# Antibody Fv design against a bacterial trigger factor C-terminal domain-containing protein

Target: MLQEIVIKANAEESIKPLVEAAIRNQLKTLQHGITRTKERIAEFEKRAGVSSQEFVESLKAGTIEETLETIDWNMELAALKLLEGQYHSLSEARID

Starting Fv, numbered sequentially along each chain: VH: EVQLVQSGAEVKEPGSSVKVSCKASGGSLSKFAISWVRQAPGQGLEWMGVIIPSYGNINYAQKFQGRVTITADESTTTVYMELSSLRSDDTALYYCARQKLYTSSDGSLTPVLDPWGQGTLVTVSS VL: AIRMTQSPSSLSASVGDRVTITCRASQSISSYLNWYQQKPGKAPKVLIYGASTLLSGVPSRFSGSGSGTDFTLTISRLQPEDFATYYCQQTYDYPWSFGGGTKVEIK

Backbone model:
Amino acid sequence: MLQEIVIKANAEESIKPLVEAAIRNQLKTLQHGITRTKERIAEFEKRAGVSSQEFVESLKAGTIEETLETIDWNMELAALKLLEGQYHSLSEARID
Amino acid sequence: EVQLVQSGAEVKEPGSSVKVSCKASGGSLSKFAISWVRQAPGQGLEWMGVIIPSYGNINYAQKFQGRVTITADESTTTVYMELSSLRSDDTALYYCARQKLYTSSDGSLTPVLDPWGQGTLVTVSS
Amino acid sequence: AIRMTQSPSSLSASVGDRVTITCRASQSISSYLNWYQQKPGKAPKVLIYGASTLLSGVPSRFSGSGSGTDFTLTISRLQPEDFATYYCQQTYDYPWSFGGGTKVEIK
């Protein structure tokens, strides 16, 4: 769904370059968060010896039990999904 | 139930390479971590390495580091183990096995090798 | 790498006997230890995971115990189908490793 936001400022200089810089900075922050989250997920996968896809399916099927470790792993997966969604949405924004 | 099916027996000359395949009979291996384990005639089990999909984790036993390569086909229906610079003491039955996750009685997440493929006999002639 | 020392390497027993197999790790592996059974000409199959948890469908005469460095597999009343080779395996750290195996033979 297309969304539009209008930013108005009473200034003689254009605010467009400043808004563009803020967006670039946020994308950089999101990218760092994505990278760190993927690293944490990789450590869960390595220790458990299975992929995150198999882990999620095993939880849904009830073949493994919910524990503090499974909750932490799921939280990292949810965080990754959120960060990637935010990165994607912001990276597609156009400033006109 | 997943069944692992491996390629057929091979006879190899010293110094050559062998590439053994492993496929799931009832699906794809794309989401499964696959270990490779070998067993020389009359000997015990020897873990060689693993490929874990998703973020590309691969681990090899030190003994095989530099000689073994485990790969997955991009369509993820087949996993391969290649062993190079073959020697007569590489004659063995080579298994692929799925790493499957369970919760143990103390609540810890425990991987096990279940199921195993039927094994592939590799004979390195003297 | 973590070395797994399994004993005895072989034993002879009669149907109905109590059989005990031990496995010792070169460092603490908590409870990250599995037991496998292998019959001649067959791939191994898992009996016990996490030191003491029986896989579904495994007979209750099999039991596992231990944590840290010392682990035991016990068969309380040996049956004819239990004559096989048994392996312990640590999954605490890579590279994973197996014990040397224990062959249980008919007396």

Every structure and binding outcome here is a model's prediction; none is measured.

## CDR-H1, CDR-H2 and neighboring contacts

The first candidate carries VH K31N and Y55N with VL Y94Q. Lys31 forms a salt bridge with target Glu57, Tyr55 lies along the target's Lys38–Glu45 helical stretch, and Tyr94 packs against target Lys46 and hydrogen-bonds to its backbone. The predicted outcome is a large loss of binding against the reference, the starting Fv. No reliable pose emerges, perhaps because small amides replace neither the charge nor the rings.

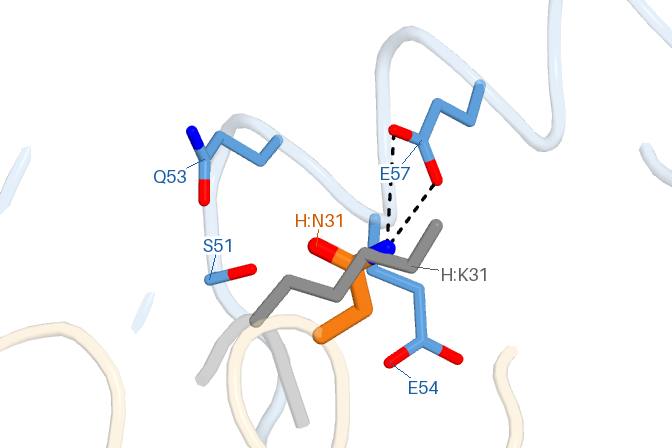
VH K31N near target Ser51, Gln53, Glu54 and Glu57, with the old side chain gray, the new one orange and target residues blue. Here and below, any dashes link polar atoms that lie close in one sampled model; the discussion ignores those that don't recur across predictions.

Next, VH K31N joins Q99T and L109V. Gln99 hydrogen-bonds to the target's Gly49 backbone, and Leu109 contacts target Glu69, Thr70 and Trp73. Calculations indicate that the set strongly disfavors complex formation. The pose is uncertain; the shorter side chains may fall short of their partners.

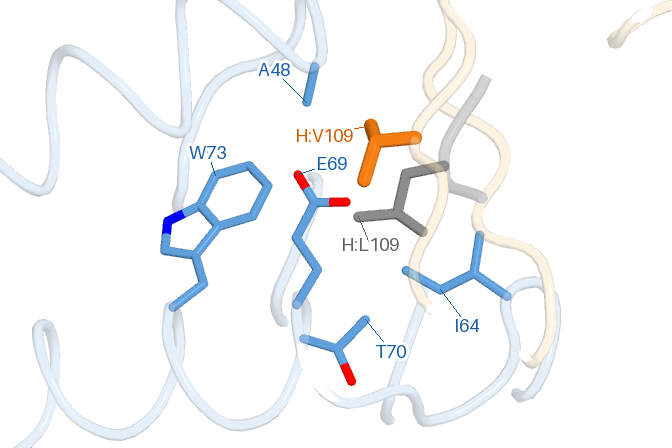
VH L109V, overlaid on the reference pose, near target Glu69, Thr70 and Trp73.

VH I52L, Y55F and L101F alter Tyr55 and two aliphatic contacts: Ile52 against target Glu45, Gly49 and Val50, and Leu101 against target Ala48, Val50 and Ile64. Engagement will likely be severely impaired. The model cannot place this Fv confidently, suggesting that hydrophobicity alone is insufficient.

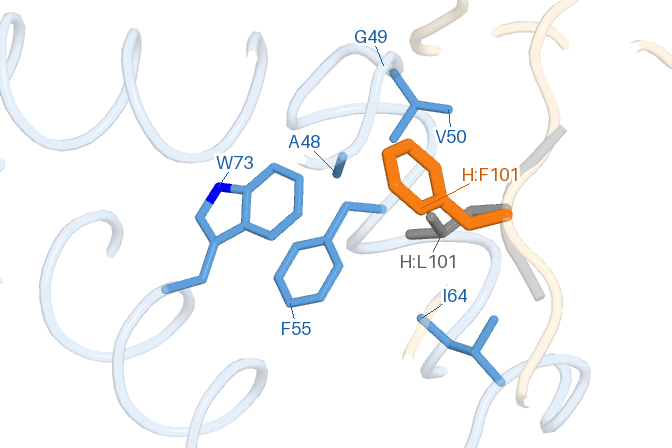
VH L101F, overlaid on the reference pose, near target Ala48, Val50 and Ile64.

VH I52Y and Y55Q change both CDR-H2 residues that pack on target Glu45. The computed result is a steep drop in binding, with no dependable pose. Tyrosine may crowd target Gly49, while glutamine offers the helix less surface.

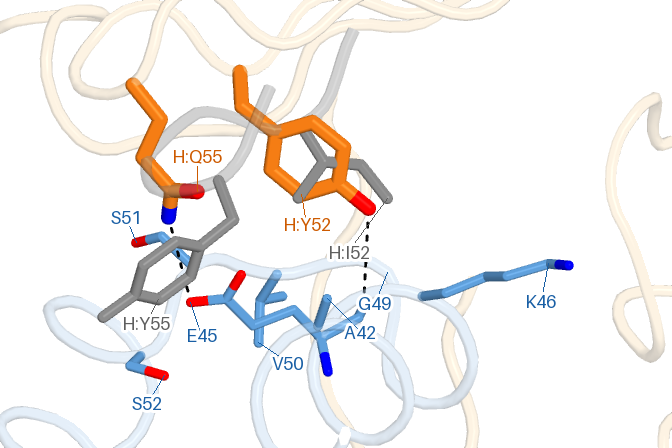
VH I52Y and Y55Q near target Ala42, Glu45, Gly49 and Val50.

## CDR-H3 and the surrounding loops

VH Q99L, K100R and T103F replace the Gly49 partner, a lysine grazing target Val50 and Glu54, and a threonine bonded to the target's Glu65 backbone. The model finds complex formation heavily disfavored and settles on no pose. Leucine and phenylalanine lack side-chain hydrogen bonding, which may contribute.

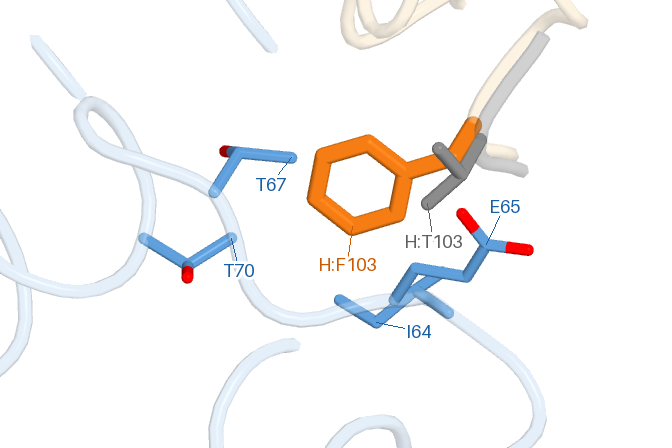
VH T103F, overlaid on the reference pose, near target Ile64 and Glu65.

VH R98Y and L101M change an arginine paired with target Glu54 and the leucine against target Val50. Engagement is expected to suffer badly. No trustworthy pose results. Losing the salt bridge is a plausible cause, though methionine may also fit poorly.

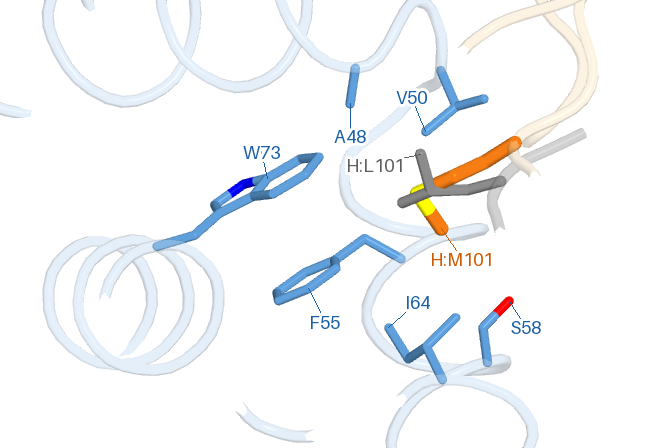
VH L101M near target Ala48, Val50, Phe55 and Ile64.

VH I52V and L109I reshape the contacts with target Val50 and Trp73, respectively. The predicted outcome is a major loss of binding, without a credible pose. Such conservative mutations suggest that at least one site is sensitive to shape.

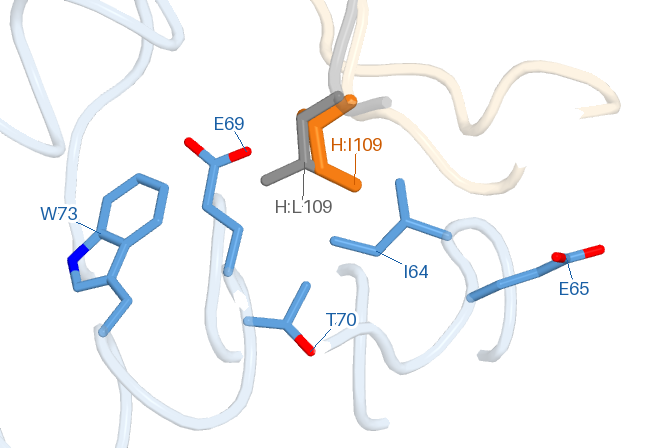
VH L109I, overlaid on the reference pose, near target Glu69, Thr70 and Trp73.

VH S54T and Q99N with VL Y94E change hydrogen-bond partners of target Glu45, Gly49 and Lys46, respectively. Calculations show the combination is roughly neutral, so the reference stays. Thr54 and Glu94 lose their hydrogen bonds, although Glu94 still touches Lys46. Asn99 keeps its bond, and VL Trp96 gains contact with Gly49, possibly offsetting the losses.

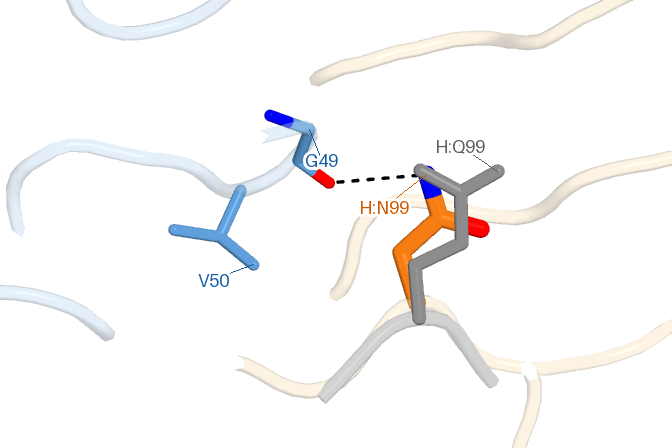
VH Q99N beside target Gly49 and Val50.

VH Y55R, L101F and T103F revisit the contacts with the target's Lys38 helix, Val50 and Glu65. Engagement will likely be far weaker, and the pose is unresolved. Arginine could repel Lys38, and the phenylalanines may be too bulky.

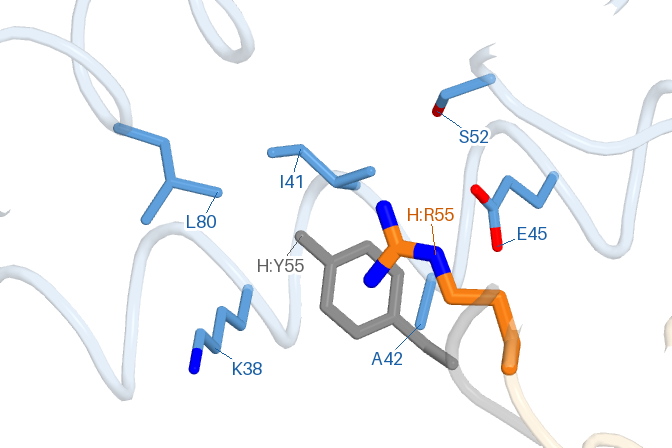
VH Y55R, overlaid on the reference pose, near target Lys38, Ile41, Ala42 and Glu45.

VH P53H, Q99K and Y102M replace a proline against target Ser51, the Gly49 partner and a tyrosine brushing target Ile64. The modelled outcome is a sharp loss of binding, with no firm placement. Removing proline may loosen CDR-H2, and lysine may suit the space beside Gly49 poorly.

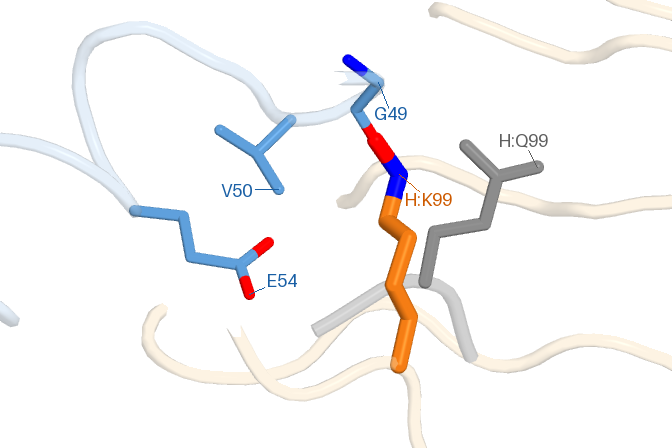
VH Q99K near target Gly49, Val50 and Glu54.

## The CDR-H3 tip and flanking contacts

Of the residues changed by VH T103S, S104D and D106K, only Thr103 steadily touches the target, at Glu65. Calculations indicate that the trio favors complex formation, and it becomes the reference. Ser103 retains the backbone hydrogen bond and adds packing on target Ile64. Asp104 only skims Glu65, and Lys106 makes no stable contact. The smaller serine may seat the loop better, but the rearranged charges could also matter.

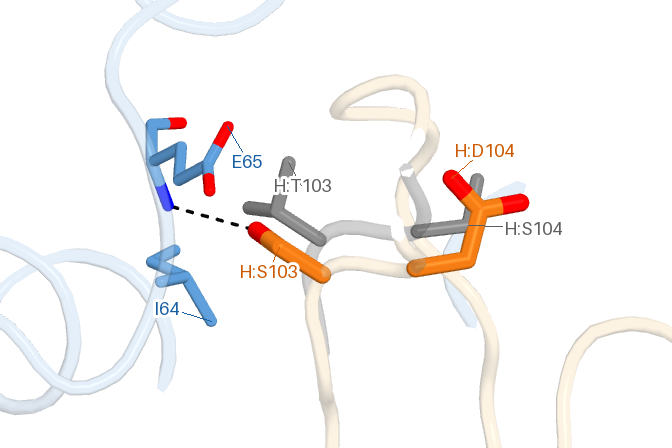
VH T103S and S104D beside target Ile64 and Glu65.

VH K100R and S103R replace the lysine near target Glu54 and the serine against target Ile64 and Glu65. Engagement is predicted to be greatly impaired. Arg100 remains marginal. Arg103 gains a salt bridge to Glu65 but loses the backbone bond and Ile64, while VH Leu109 leaves target Thr70 and Trp73. The ion pair apparently cannot repay those losses.

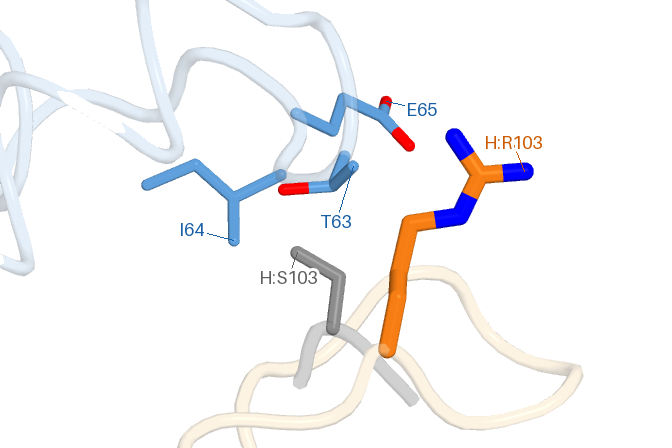
VH S103R near target Thr63, Ile64 and Glu65.

VH K100N and S103M change the same lightly touching lysine and hydrogen-bonding serine. The computed outcome is a loss of binding, though a milder one. Asn100 makes little contact, and Met103 packs on target Ile64, Glu65 and Thr67 without the backbone bond. New contacts elsewhere, including VH Leu101 on target Phe55, seem not to compensate for the missing hydroxyl or charge.

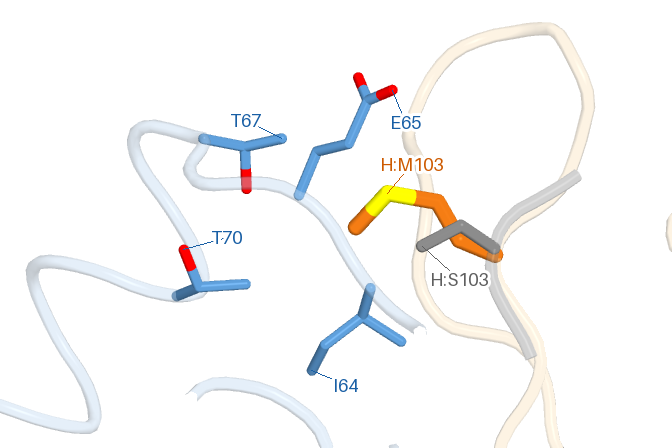
VH S103M near target Ile64, Glu65 and Thr67.

The next candidate combines VH N57Q and D104E with VL Y32E. Asn57 bonds to the target's Ala42 backbone and touches Lys46, Asp104 grazes target Glu65, and Tyr32 hydrogen-bonds to target Arg47. The model strongly disfavors this complex and gives no reliable pose. Altered side-chain reach may disrupt the polar contacts.

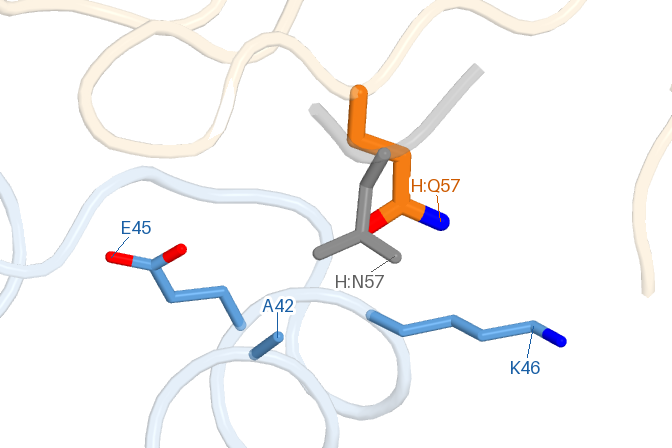
VH N57Q near target Ala42, Glu45 and Lys46.

VH L101Y and S103K enlarge two residues that pack on target Ile64. Engagement will likely be much reduced. With no convincing pose to inspect, crowding is only a possible explanation.

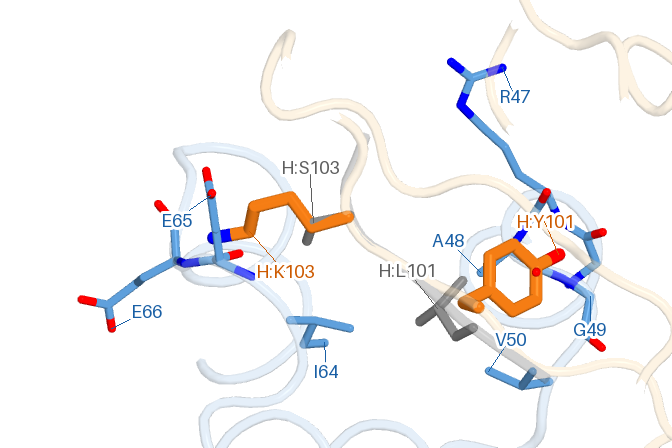
VH L101Y and S103K, overlaid on the reference pose, near target Ala48, Val50, Ile64 and Glu65.

VH S103T and VL Y94E replace the backbone partners of target Glu65 and Lys46. The predicted result is a large binding loss and an uncertain pose. Thr103 and Glu94 coexisted in the neutral candidate, so their effect seems to depend on the surrounding sequence.

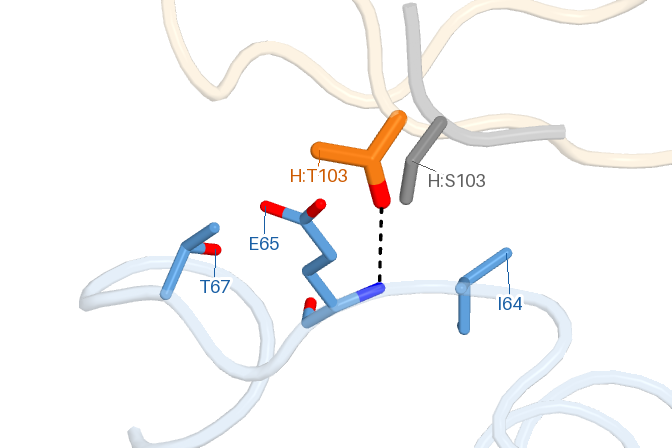
VH S103T near target Ile64, Glu65 and Thr67.

## The target's Gly49 loop

VH Q99H and VL W96F change the glutamine bonded to target Gly49 and a tryptophan with no steady target contact. Calculations indicate that the pair favors complex formation, making it the reference. His99 preserves the bond, and Phe96 has no lasting contact. VH Leu101 trades target Ala48 for Phe55 and a backbone hydrogen bond with Glu54. VH Pro111 reaches Gly49, while VH Lys31 loses its salt bridge. Either mutation may let CDR-H3 settle differently.

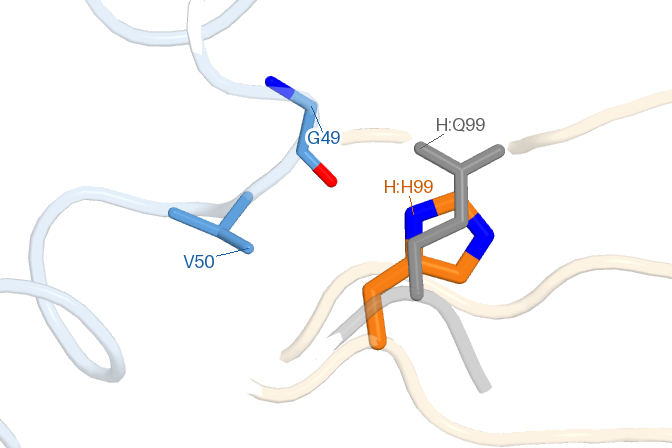
VH Q99H beside target Gly49 and Val50.

## What the target wants

The best design carries VH Q99H, T103S, S104D and D106K with VL W96F. Its predicted binding is far better than the starting Fv's, and its modelled interface is moderately confident.

Final Fv: VH: EVQLVQSGAEVKEPGSSVKVSCKASGGSLSKFAISWVRQAPGQGLEWMGVIIPSYGNINYAQKFQGRVTITADESTTTVYMELSSLRSDDTALYYCARHKLYSDSKGSLTPVLDPWGQGTLVTVSS VL: AIRMTQSPSSLSASVGDRVTITCRASQSISSYLNWYQQKPGKAPKVLIYGASTLLSGVPSRFSGSGSGTDFTLTISRLQPEDFATYYCQQTYDYPFSFGGGTKVEIK

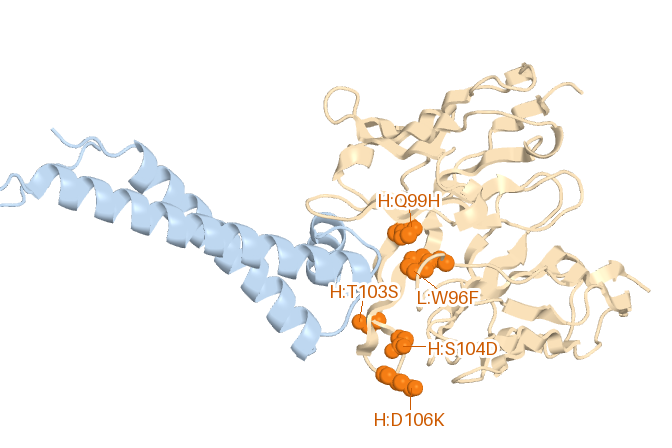
The final complex, with the target pale blue, the Fv pale orange and side chains that differ from the start as orange spheres.

No mutation was tested alone, so individual preferences are inferences. The predictions favor polar side chains that reach the target's backbone: histidine, glutamine or asparagine at VH 99 for Gly49, and a small hydroxyl at VH 103 for Glu65.

They also favor keeping the packing residues: VH Ile52 on target Gly49 and Val50, VH Tyr55 on the Lys38 helix, VH Leu101 among target Val50, Phe55 and Ile64, and VH Leu109 against target Thr70 and Trp73. VH Arg98 supplies the positive charge for target Glu54, and VL Tyr94 covers target Lys46.

The predictions argue against large side chains at VH 103, trading its backbone bond for a salt bridge, and assuming that similar hydrophobic residues are interchangeable at VH 52, 101 or 109.